The target was a GNAT family N-acetyltransferase from the Parcubacteria group.

Target sequence: MEEKMTVQVSRFTTQTLRISSWREGCEVGHAYLYIMTNDLHDAPFGLVEDVFVEDQYRNQGVGHELMIKLMSLSKQAGVYKLIATSRDDGTRQSVHDWYERLGFKKYGVEFRIDIK

Starting nanobody (VHH), numbered sequentially along the chain: QVQLQESGGGSVQAGGSLKLSCAASGRGAGRYYMGWFRQAPGQDREFVATILFVPPGIYADSVKGRFTISRDNAKNTGYLQMNSLKPEDTAVYYCAAGRGANPRSLEDYDYWGQGTQVTVSS

Predicted complex (target, then binder):
Amino acid sequence: MEEKMTVQVSRFTTQTLRISSWREGCEVGHAYLYIMTNDLHDAPFGLVEDVFVEDQYRNQGVGHELMIKLMSLSKQAGVYKLIATSRDDGTRQSVHDWYERLGFKKYGVEFRIDIK
Amino acid sequence: QVQLQESGGGSVQAGGSLKLSCAASGRGAGRYYMGWFRQAPGQDREFVATILFVPPGIYADSVKGRFTISRDNAKNTGYLQMNSLKPEDTAVYYCAAGRGANPRSLEDYDYWGQGTQVTVSS
Repeated sequence: MEEKMTVQVSRFTTQTLRISSWREGCEVGHAYLYIMTNDLHDAPFGLVEDVFVEDQYRNQGVGHELMIKLMSLSKQAGVYKLIATSRDDGTRQSVHDWYERLGFKKYGVEFRIDIK
Repeated sequence: QVQLQESGGGSVQAGGSLKLSCAASGRGAGRYYMGWFRQAPGQDREFVATILFVPPGIYADSVKGRFTISRDNAKNTGYLQMNSLKPEDTAVYYCAAGRGANPRSLEDYDYWGQGTQVTVSS
């Protein structure tokens, strides 16, 4: 009998992928893709984190190559949406423009609390 | 609500190969990871392999390097390629769909197929 209101926790598994780009045996960039589910949607969704390219390899297509592979993996996984986040403090306009060129839309805001 | 249908079982000589398929149907099948378990007569059902959404798969030590798990998310179908088969691989193989935190554990799978027999002769 479930007449009483209580708080319950259900757990779901994610898949985390680290995607890396290499030149002459050295890693020159990486990105992370999280593929996540919950029981309210028929398909998983993806979250992009920590896209990074070494300074000396910037503007040489490394970031684009990482994101194309990441988006291909997202499609293969059957995600219904792919989320990327970036600070909205005026310092990241080139990153925001880049995401829009890749097909992302500015959709909502991110809220952050640091856990001590 | 998810229904699972295995196919591809049969008999082979030791050293042979078989490919099992698991077709999943029903709303929301795509949000579940897919695994294979097996049960030999008189034994408990044991973990074989699981694929979350994309490779790589997760494998039992006894099948690593010989078996490859994959899935086609557009068709909601999983596959188990079994190479270098041994008589000890003889069992009923069950496809399962789960969402829990431990894809190696029977308890974390919500839906099960009927099983398909694999027999490996020496």

All structures and binding outcomes here came from computation, and nothing was measured in an experiment.

In trial 1, G28N+P56L was predicted to be very harmful. In the starting design, which served as the first template, Gly28 of CDR1 only grazed target Asp42, and Pro56 of CDR2 only grazed target Gln15. The variant could not be placed reliably on the target. Such slight contacts did not explain the loss, but glycine and proline both influence backbone shape, so either substitution may have disturbed a loop.

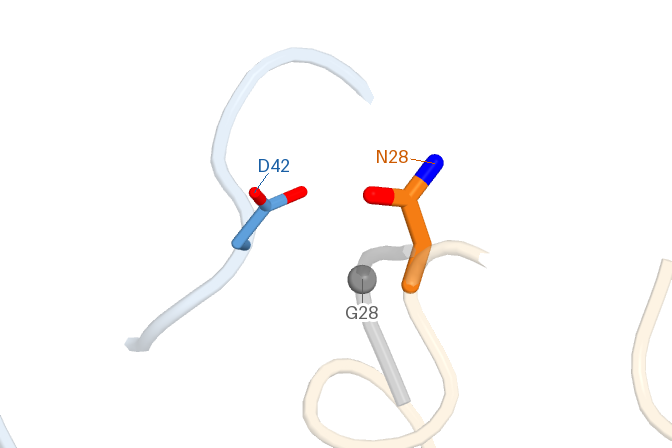
G28N beside target Asp42, with the old side chain in gray, the new one in orange and target residues in blue. Dashes in these pictures mark polar contacts in a single prediction; some don't hold up in repeat predictions, and the text doesn't count them.

Trial 2, V54L in CDR2, was predicted to be harmless. Val54 hydrogen-bonded through its backbone to target Gln15 and lay against target Leu17, Gln76 and Ala77, where a strand meets a helix. The longer leucine kept all of this and reached target Leu73, while binder Phe53 picked up target Ala77. The site accommodated a larger aliphatic group without a clear gain, and the template kept valine.

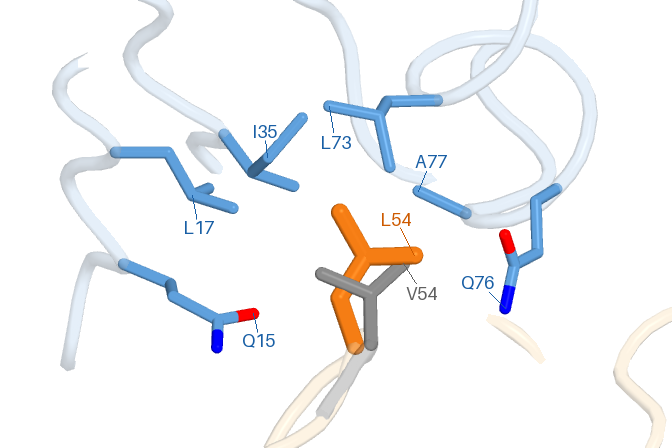
V54L among target Gln15, Leu17, Ile35, Leu73, Gln76 and Ala77.

G30S+Y33F, in trial 3, was also predicted to be harmless and was not carried forward. In CDR1, Gly30 had skimmed target Asp42 and Pro44, whereas serine formed a hydrogen bond to the Asp42 backbone. Phe33 rested on target Thr13 just as Tyr33 had, suggesting that the ring supplied this contact and the hydroxyl was dispensable.

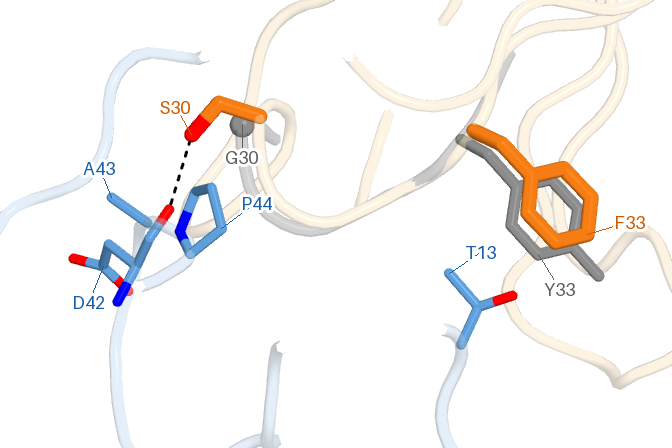
G30S+Y33F with target Thr13, Asp42, Ala43 and Pro44.

Trial 4 introduced F53W+V54I, which was predicted to be helpful and became the template. Phe53 had lain against target Ile35, Thr37 and Pro44. Tryptophan kept Ile35 and Thr37 and traded Pro44 for Gln15 and Ala77, while Ile54 added target Leu73 to the valine's contacts. Both positions retained their backbone hydrogen bonds to target Gln15. The larger nonpolar side chains probably filled the space between strands and helix more completely, though neither could be credited alone.

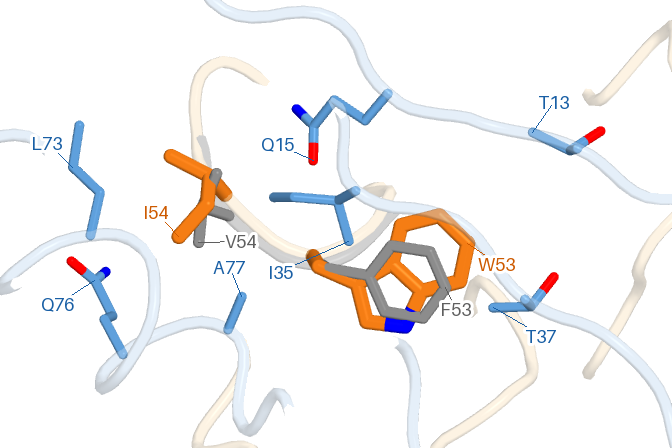
F53W+V54I with target Thr13, Gln15, Ile35, Thr37, Leu73, Gln76 and Ala77.

The R31E+L52I pair of trial 5 was predicted to be very harmful. Arg31 in CDR1 had formed a salt bridge with target Asp42, hydrogen-bonded to the backbone of target Asn38 and His41, and leaned on target Thr37 and Asp39. Glutamate merely brushed this loop. Binder Arg27 also lost its salt bridge to Asp42, although the backbone of binder Gly28 gained a hydrogen bond there. In CDR2, Ile52 met target Gln15 as leucine had. Reversing a charge beside an acidic loop was a plausible cause, but Ile52 may have contributed.

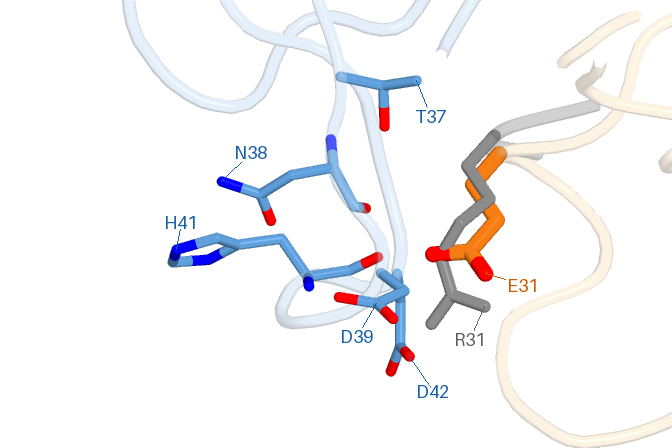
R31E at the target loop of Thr37, Asn38, Asp39, His41 and Asp42.

For trial 6, G28E was predicted to be harmless, and the template stayed as it was. Where glycine had hardly reached target Asp42, glutamate pressed against it, bringing like charges together. The added contact may have offset the repulsion. Position 28 evidently could carry a side chain, which shifted suspicion in trial 1 toward P56L without proving it responsible.

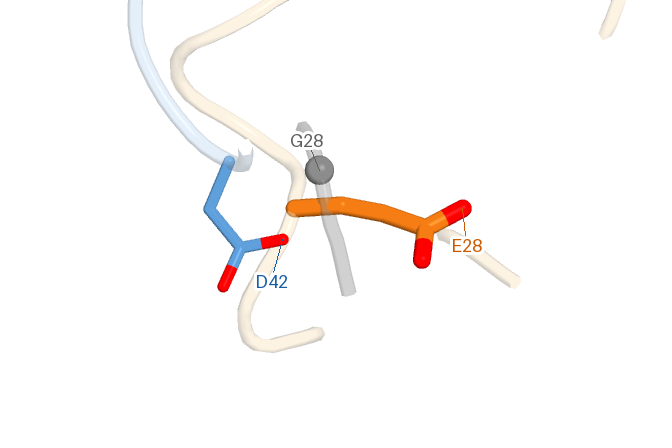
G28E next to target Asp42.

In trial 7, I54Q+R99D was predicted to be very harmful, leaving no dependable binding pose. Ile54 had nestled against target Leu17, Leu73, Gln76 and Ala77. Arg99 in CDR3 had lain on target Phe12 and made backbone hydrogen bonds with target Thr13. A polar amide would be expected to suit the leucine patch poorly, and aspartate offered little nonpolar surface for Phe12, so either substitution could have been at fault.

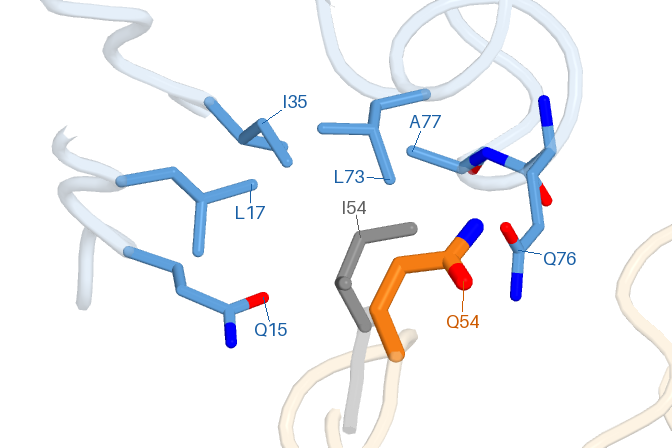
I54Q, laid onto the template's pose, with target Gln15, Leu17, Ile35, Leu73, Gln76 and Ala77.

G30D alone, in trial 8, was predicted to be harmful. Like glycine, aspartate made only glancing contact with target Asp42 and Pro44, so the contacts gave no direct explanation. One possible reading was that it brought negative charge near Asp42 with no packing in return.

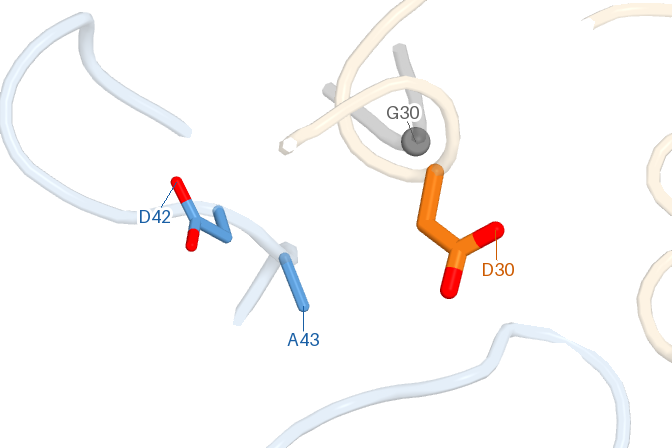
G30D near target Asp42 and Ala43.

Trial 9, R99I, was predicted to be helpful, and the template took it on. Isoleucine kept the arginine's contact with target Phe12 and its main-chain pairing with target Thr13, and it also settled against target Thr37, Asn38 and Asp39. Binder Arg31 gained a backbone hydrogen bond to Thr37, while binder Gly100 lost one to Thr13. Arg99 had made no salt bridge, and a compact nonpolar side chain apparently fitted better between these two target loops.

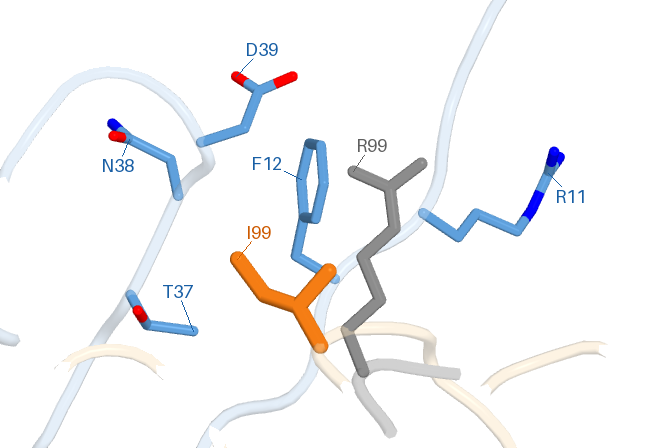
R99I with target Arg11, Phe12, Thr37, Asn38 and Asp39.

G30Y+L52H, in trial 10, was predicted to be very harmful. Unlike glycine, Tyr30 spread over the target loop from His41 to Pro44 and hydrogen-bonded to the backbone of His41 and Ala43. His52 touched target Thr13 and Thr14 as well as the leucine's partner, Gln15. However, binder Arg31 lost hydrogen bonds to target Thr37 and His41, and binder Arg27 no longer packed against target Asp42. The new contacts may have displaced more valuable ones, though the two substitutions could not be separated.

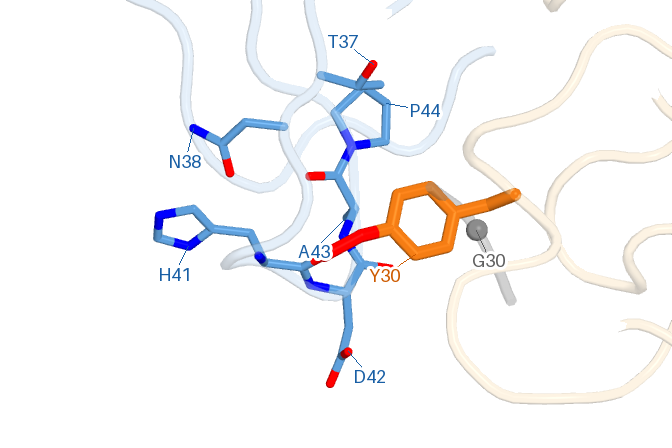
G30Y with target Thr37, Asn38, His41, Asp42, Ala43 and Pro44.

In trial 11, the CDR3 substitution G100A was predicted to be harmless. Alanine, like glycine, only skirted target Arg11, Phe12 and Thr13, while the neighboring binder Ala101 gained a main-chain hydrogen bond with Arg11. There seemed to be room for a methyl group but little for it to bury, and the template retained glycine.

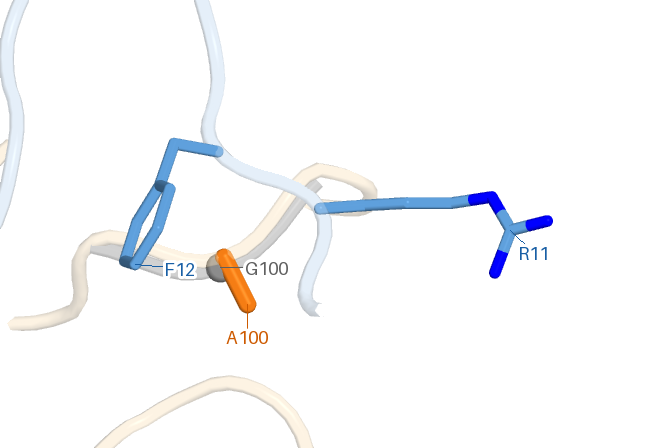
G100A beside target Arg11 and Phe12.

Trial 12 tested P55A, which was predicted to be harmless and was likewise left out. Pro55 in CDR2 had lightly touched target Gln15 and Gln76, and alanine made no lasting contact. Neither those touches nor the rigidity of this proline appeared to matter much.

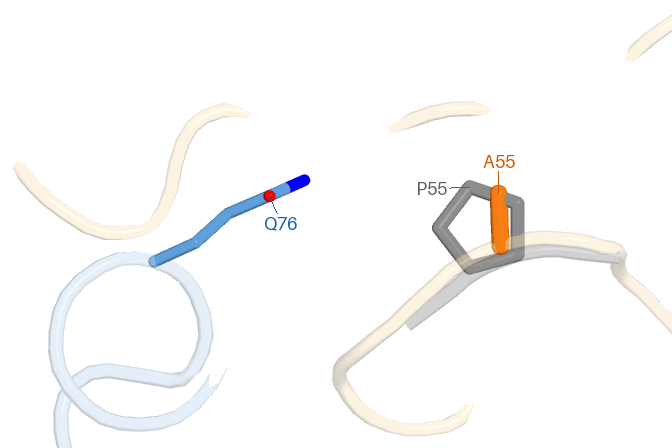
P55A near target Gln76.

The L52I+I99R combination of trial 13 was predicted to be very harmful. The restored arginine kept a backbone hydrogen bond to target Thr13 but lacked the isoleucine's packing on target Phe12, Thr37, Asn38 and Asp39. Binder Arg31 also lost backbone hydrogen bonds to target Thr37 and Asp42. Ile52 still touched target Gln15, yet the drop exceeded what undoing trial 9 would suggest. Branching close to the backbone at position 52 may therefore have carried its own cost.

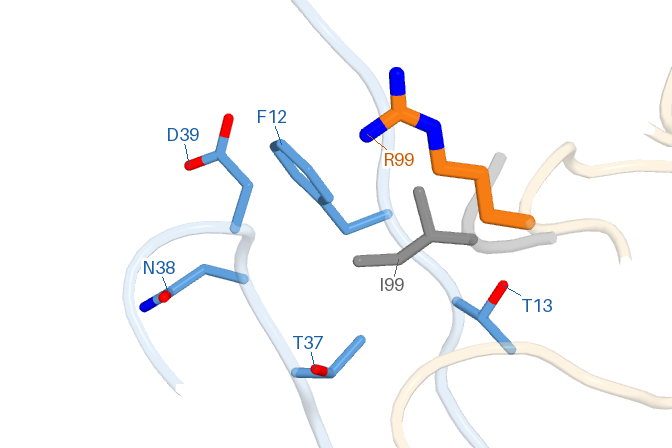
I99R with target Phe12, Thr13, Thr37, Asn38 and Asp39.

In trial 14, R31G+I99R was predicted to be harmful. Gly31 preserved the backbone hydrogen bonds to target Thr37 and Asp42, but the salt bridge to Asp42, the bond to target His41 and the side-chain packing were gone. Arg99 touched target Phe12 and Asp39 but lost the isoleucine's contacts with Thr37, Asn38 and Thr13. Since arginine at 99 was already disfavored, the cost of R31G was uncertain, and the surviving backbone bonds may have limited it.

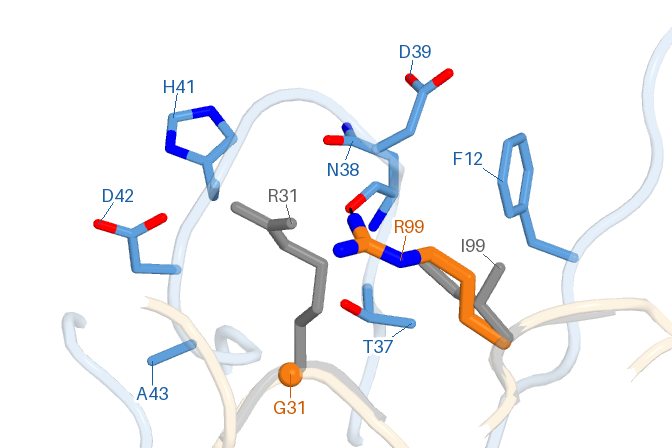
R31G+I99R with target Phe12, Thr37, Asn38, Asp39, His41, Asp42 and Ala43.

Trial 15 brought in G30L+P103L, which was predicted to be helpful and became the template. Gly30 had hovered at the edge of target Asp42, Ala43 and Pro44, whereas leucine packed against target Ala43 and Gly78. In CDR3, Pro103 had made no stable contact, and leucine only brushed target Thr13. Covering small nonpolar residues with Leu30 was the more visible explanation, but an effect of Leu103 on the loop could not be excluded.

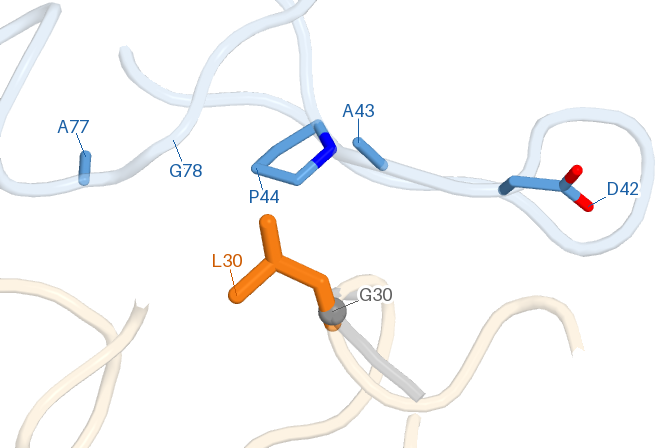
G30L with target Asp42, Ala43, Pro44, Ala77 and Gly78.

R31G+I54K, in trial 16, was predicted to be very harmful, and no credible pose emerged. It removed the binder arginine that paired with target Asp42 and put a charge where isoleucine had met target Leu17 and Leu73. A variant with Gly31 had still held a pose in trial 14, so lysine was the likelier main cause.

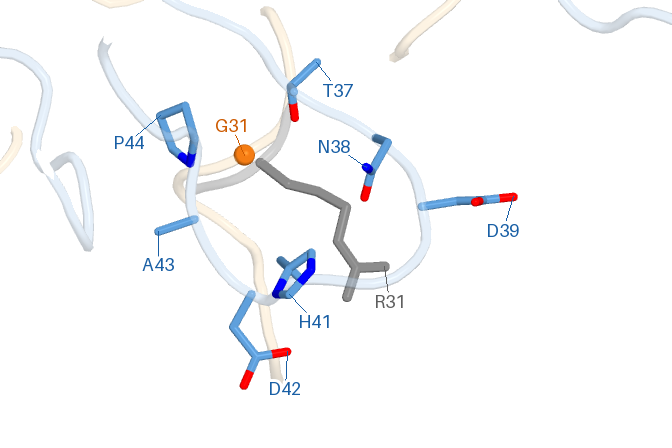
R31G, laid onto the template's pose, with target Thr37, Asn38, Asp39, His41, Asp42, Ala43 and Pro44.

For trial 17, L52I+I54K was predicted to be very harmful, again without a trustworthy pose. Leu52 had rested on target Gln15, and Ile54 on the nonpolar patch nearby. Earlier Ile52 variants had fared badly but kept their poses, whereas neither Lys54 variant did. This fitted the idea that the patch could not readily bury a charge.

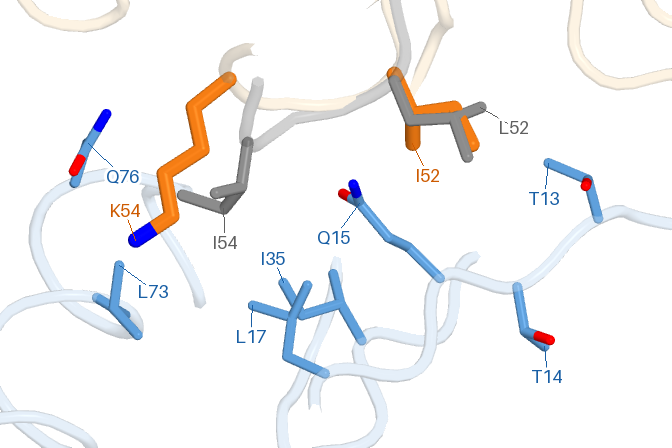
L52I+I54K, laid onto the template's pose, with target Thr13, Thr14, Gln15, Leu17, Ile35, Leu73 and Gln76.

In trial 18, R27Y+I54T was predicted to be very harmful. In CDR1, Tyr27 still lay against target Asp42 but replaced the arginine's salt bridge with a hydrogen bond. Thr54 kept the backbone bond to target Gln15, added a side-chain bond to it and still touched target Ala77, but it lost target Leu17, Leu73 and Gln76. The new hydrogen bonds apparently did not make up for the lost charge pairing and nonpolar packing, whose separate costs remained unknown.

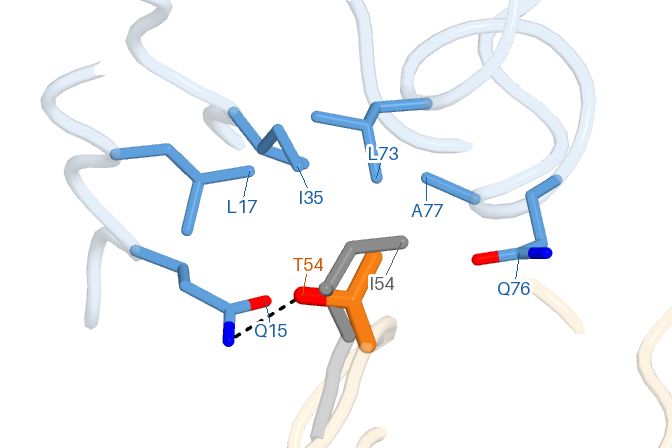
I54T with target Gln15, Leu17, Ile35, Leu73, Gln76 and Ala77.

The best design overall was the template from trial 15, carrying G30L+F53W+V54I+R99I+P103L. It was predicted to be a large improvement on the start, with a confidently modelled interface.

Final sequence: QVQLQESGGGSVQAGGSLKLSCAASGRGALRYYMGWFRQAPGQDREFVATILWIPPGIYADSVKGRFTISRDNAKNTGYLQMNSLKPEDTAVYYCAAGIGANLRSLEDYDYWGQGTQVTVSS

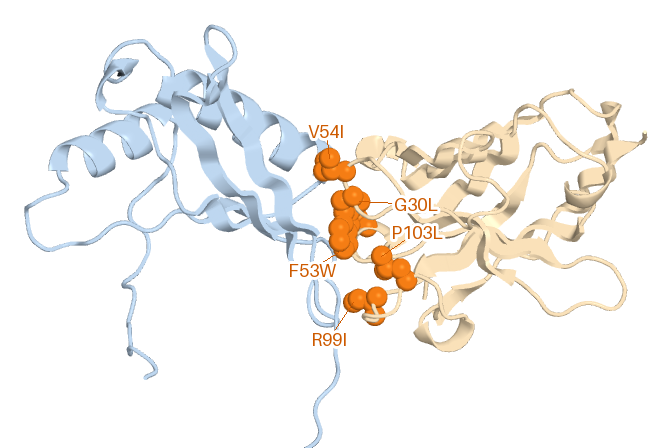
The final complex, with the target in pale blue, the binder in pale orange and side chains that differ from the start as orange spheres.

Against this target, the predictions favored nonpolar packing supported by backbone hydrogen bonds. In CDR2, they favored a large aromatic at 53, lying across target Ile35, Thr37, Pro44 and Ala77, and an aliphatic residue at 54 against target Leu17 and Leu73, both bonded through the backbone to target Gln15. In CDR3, isoleucine at 99 was preferred to arginine between target Phe12 and the Thr37 to Asp39 loop. In CDR1, the best design kept Arg27 and Arg31 paired with target Asp42, an aromatic ring at 33 on target Thr13, and Leu30 on target Ala43 and Gly78. Framework Asn73 of the binder, never varied, contacted target Gln76 and Ala77.

The predictions argued against aspartate at binder position 30. They also disfavored polar or charged residues at 54, acidic residues at 31 or 99, replacing Leu52 and the G28N+P56L pair, though that evidence came entirely from combined substitutions. Binder positions 28, 55 and 100 each tolerated the single substitution tried alone there, without benefit. Extra hydrogen bonds were not enough where established packing or salt bridges were lost.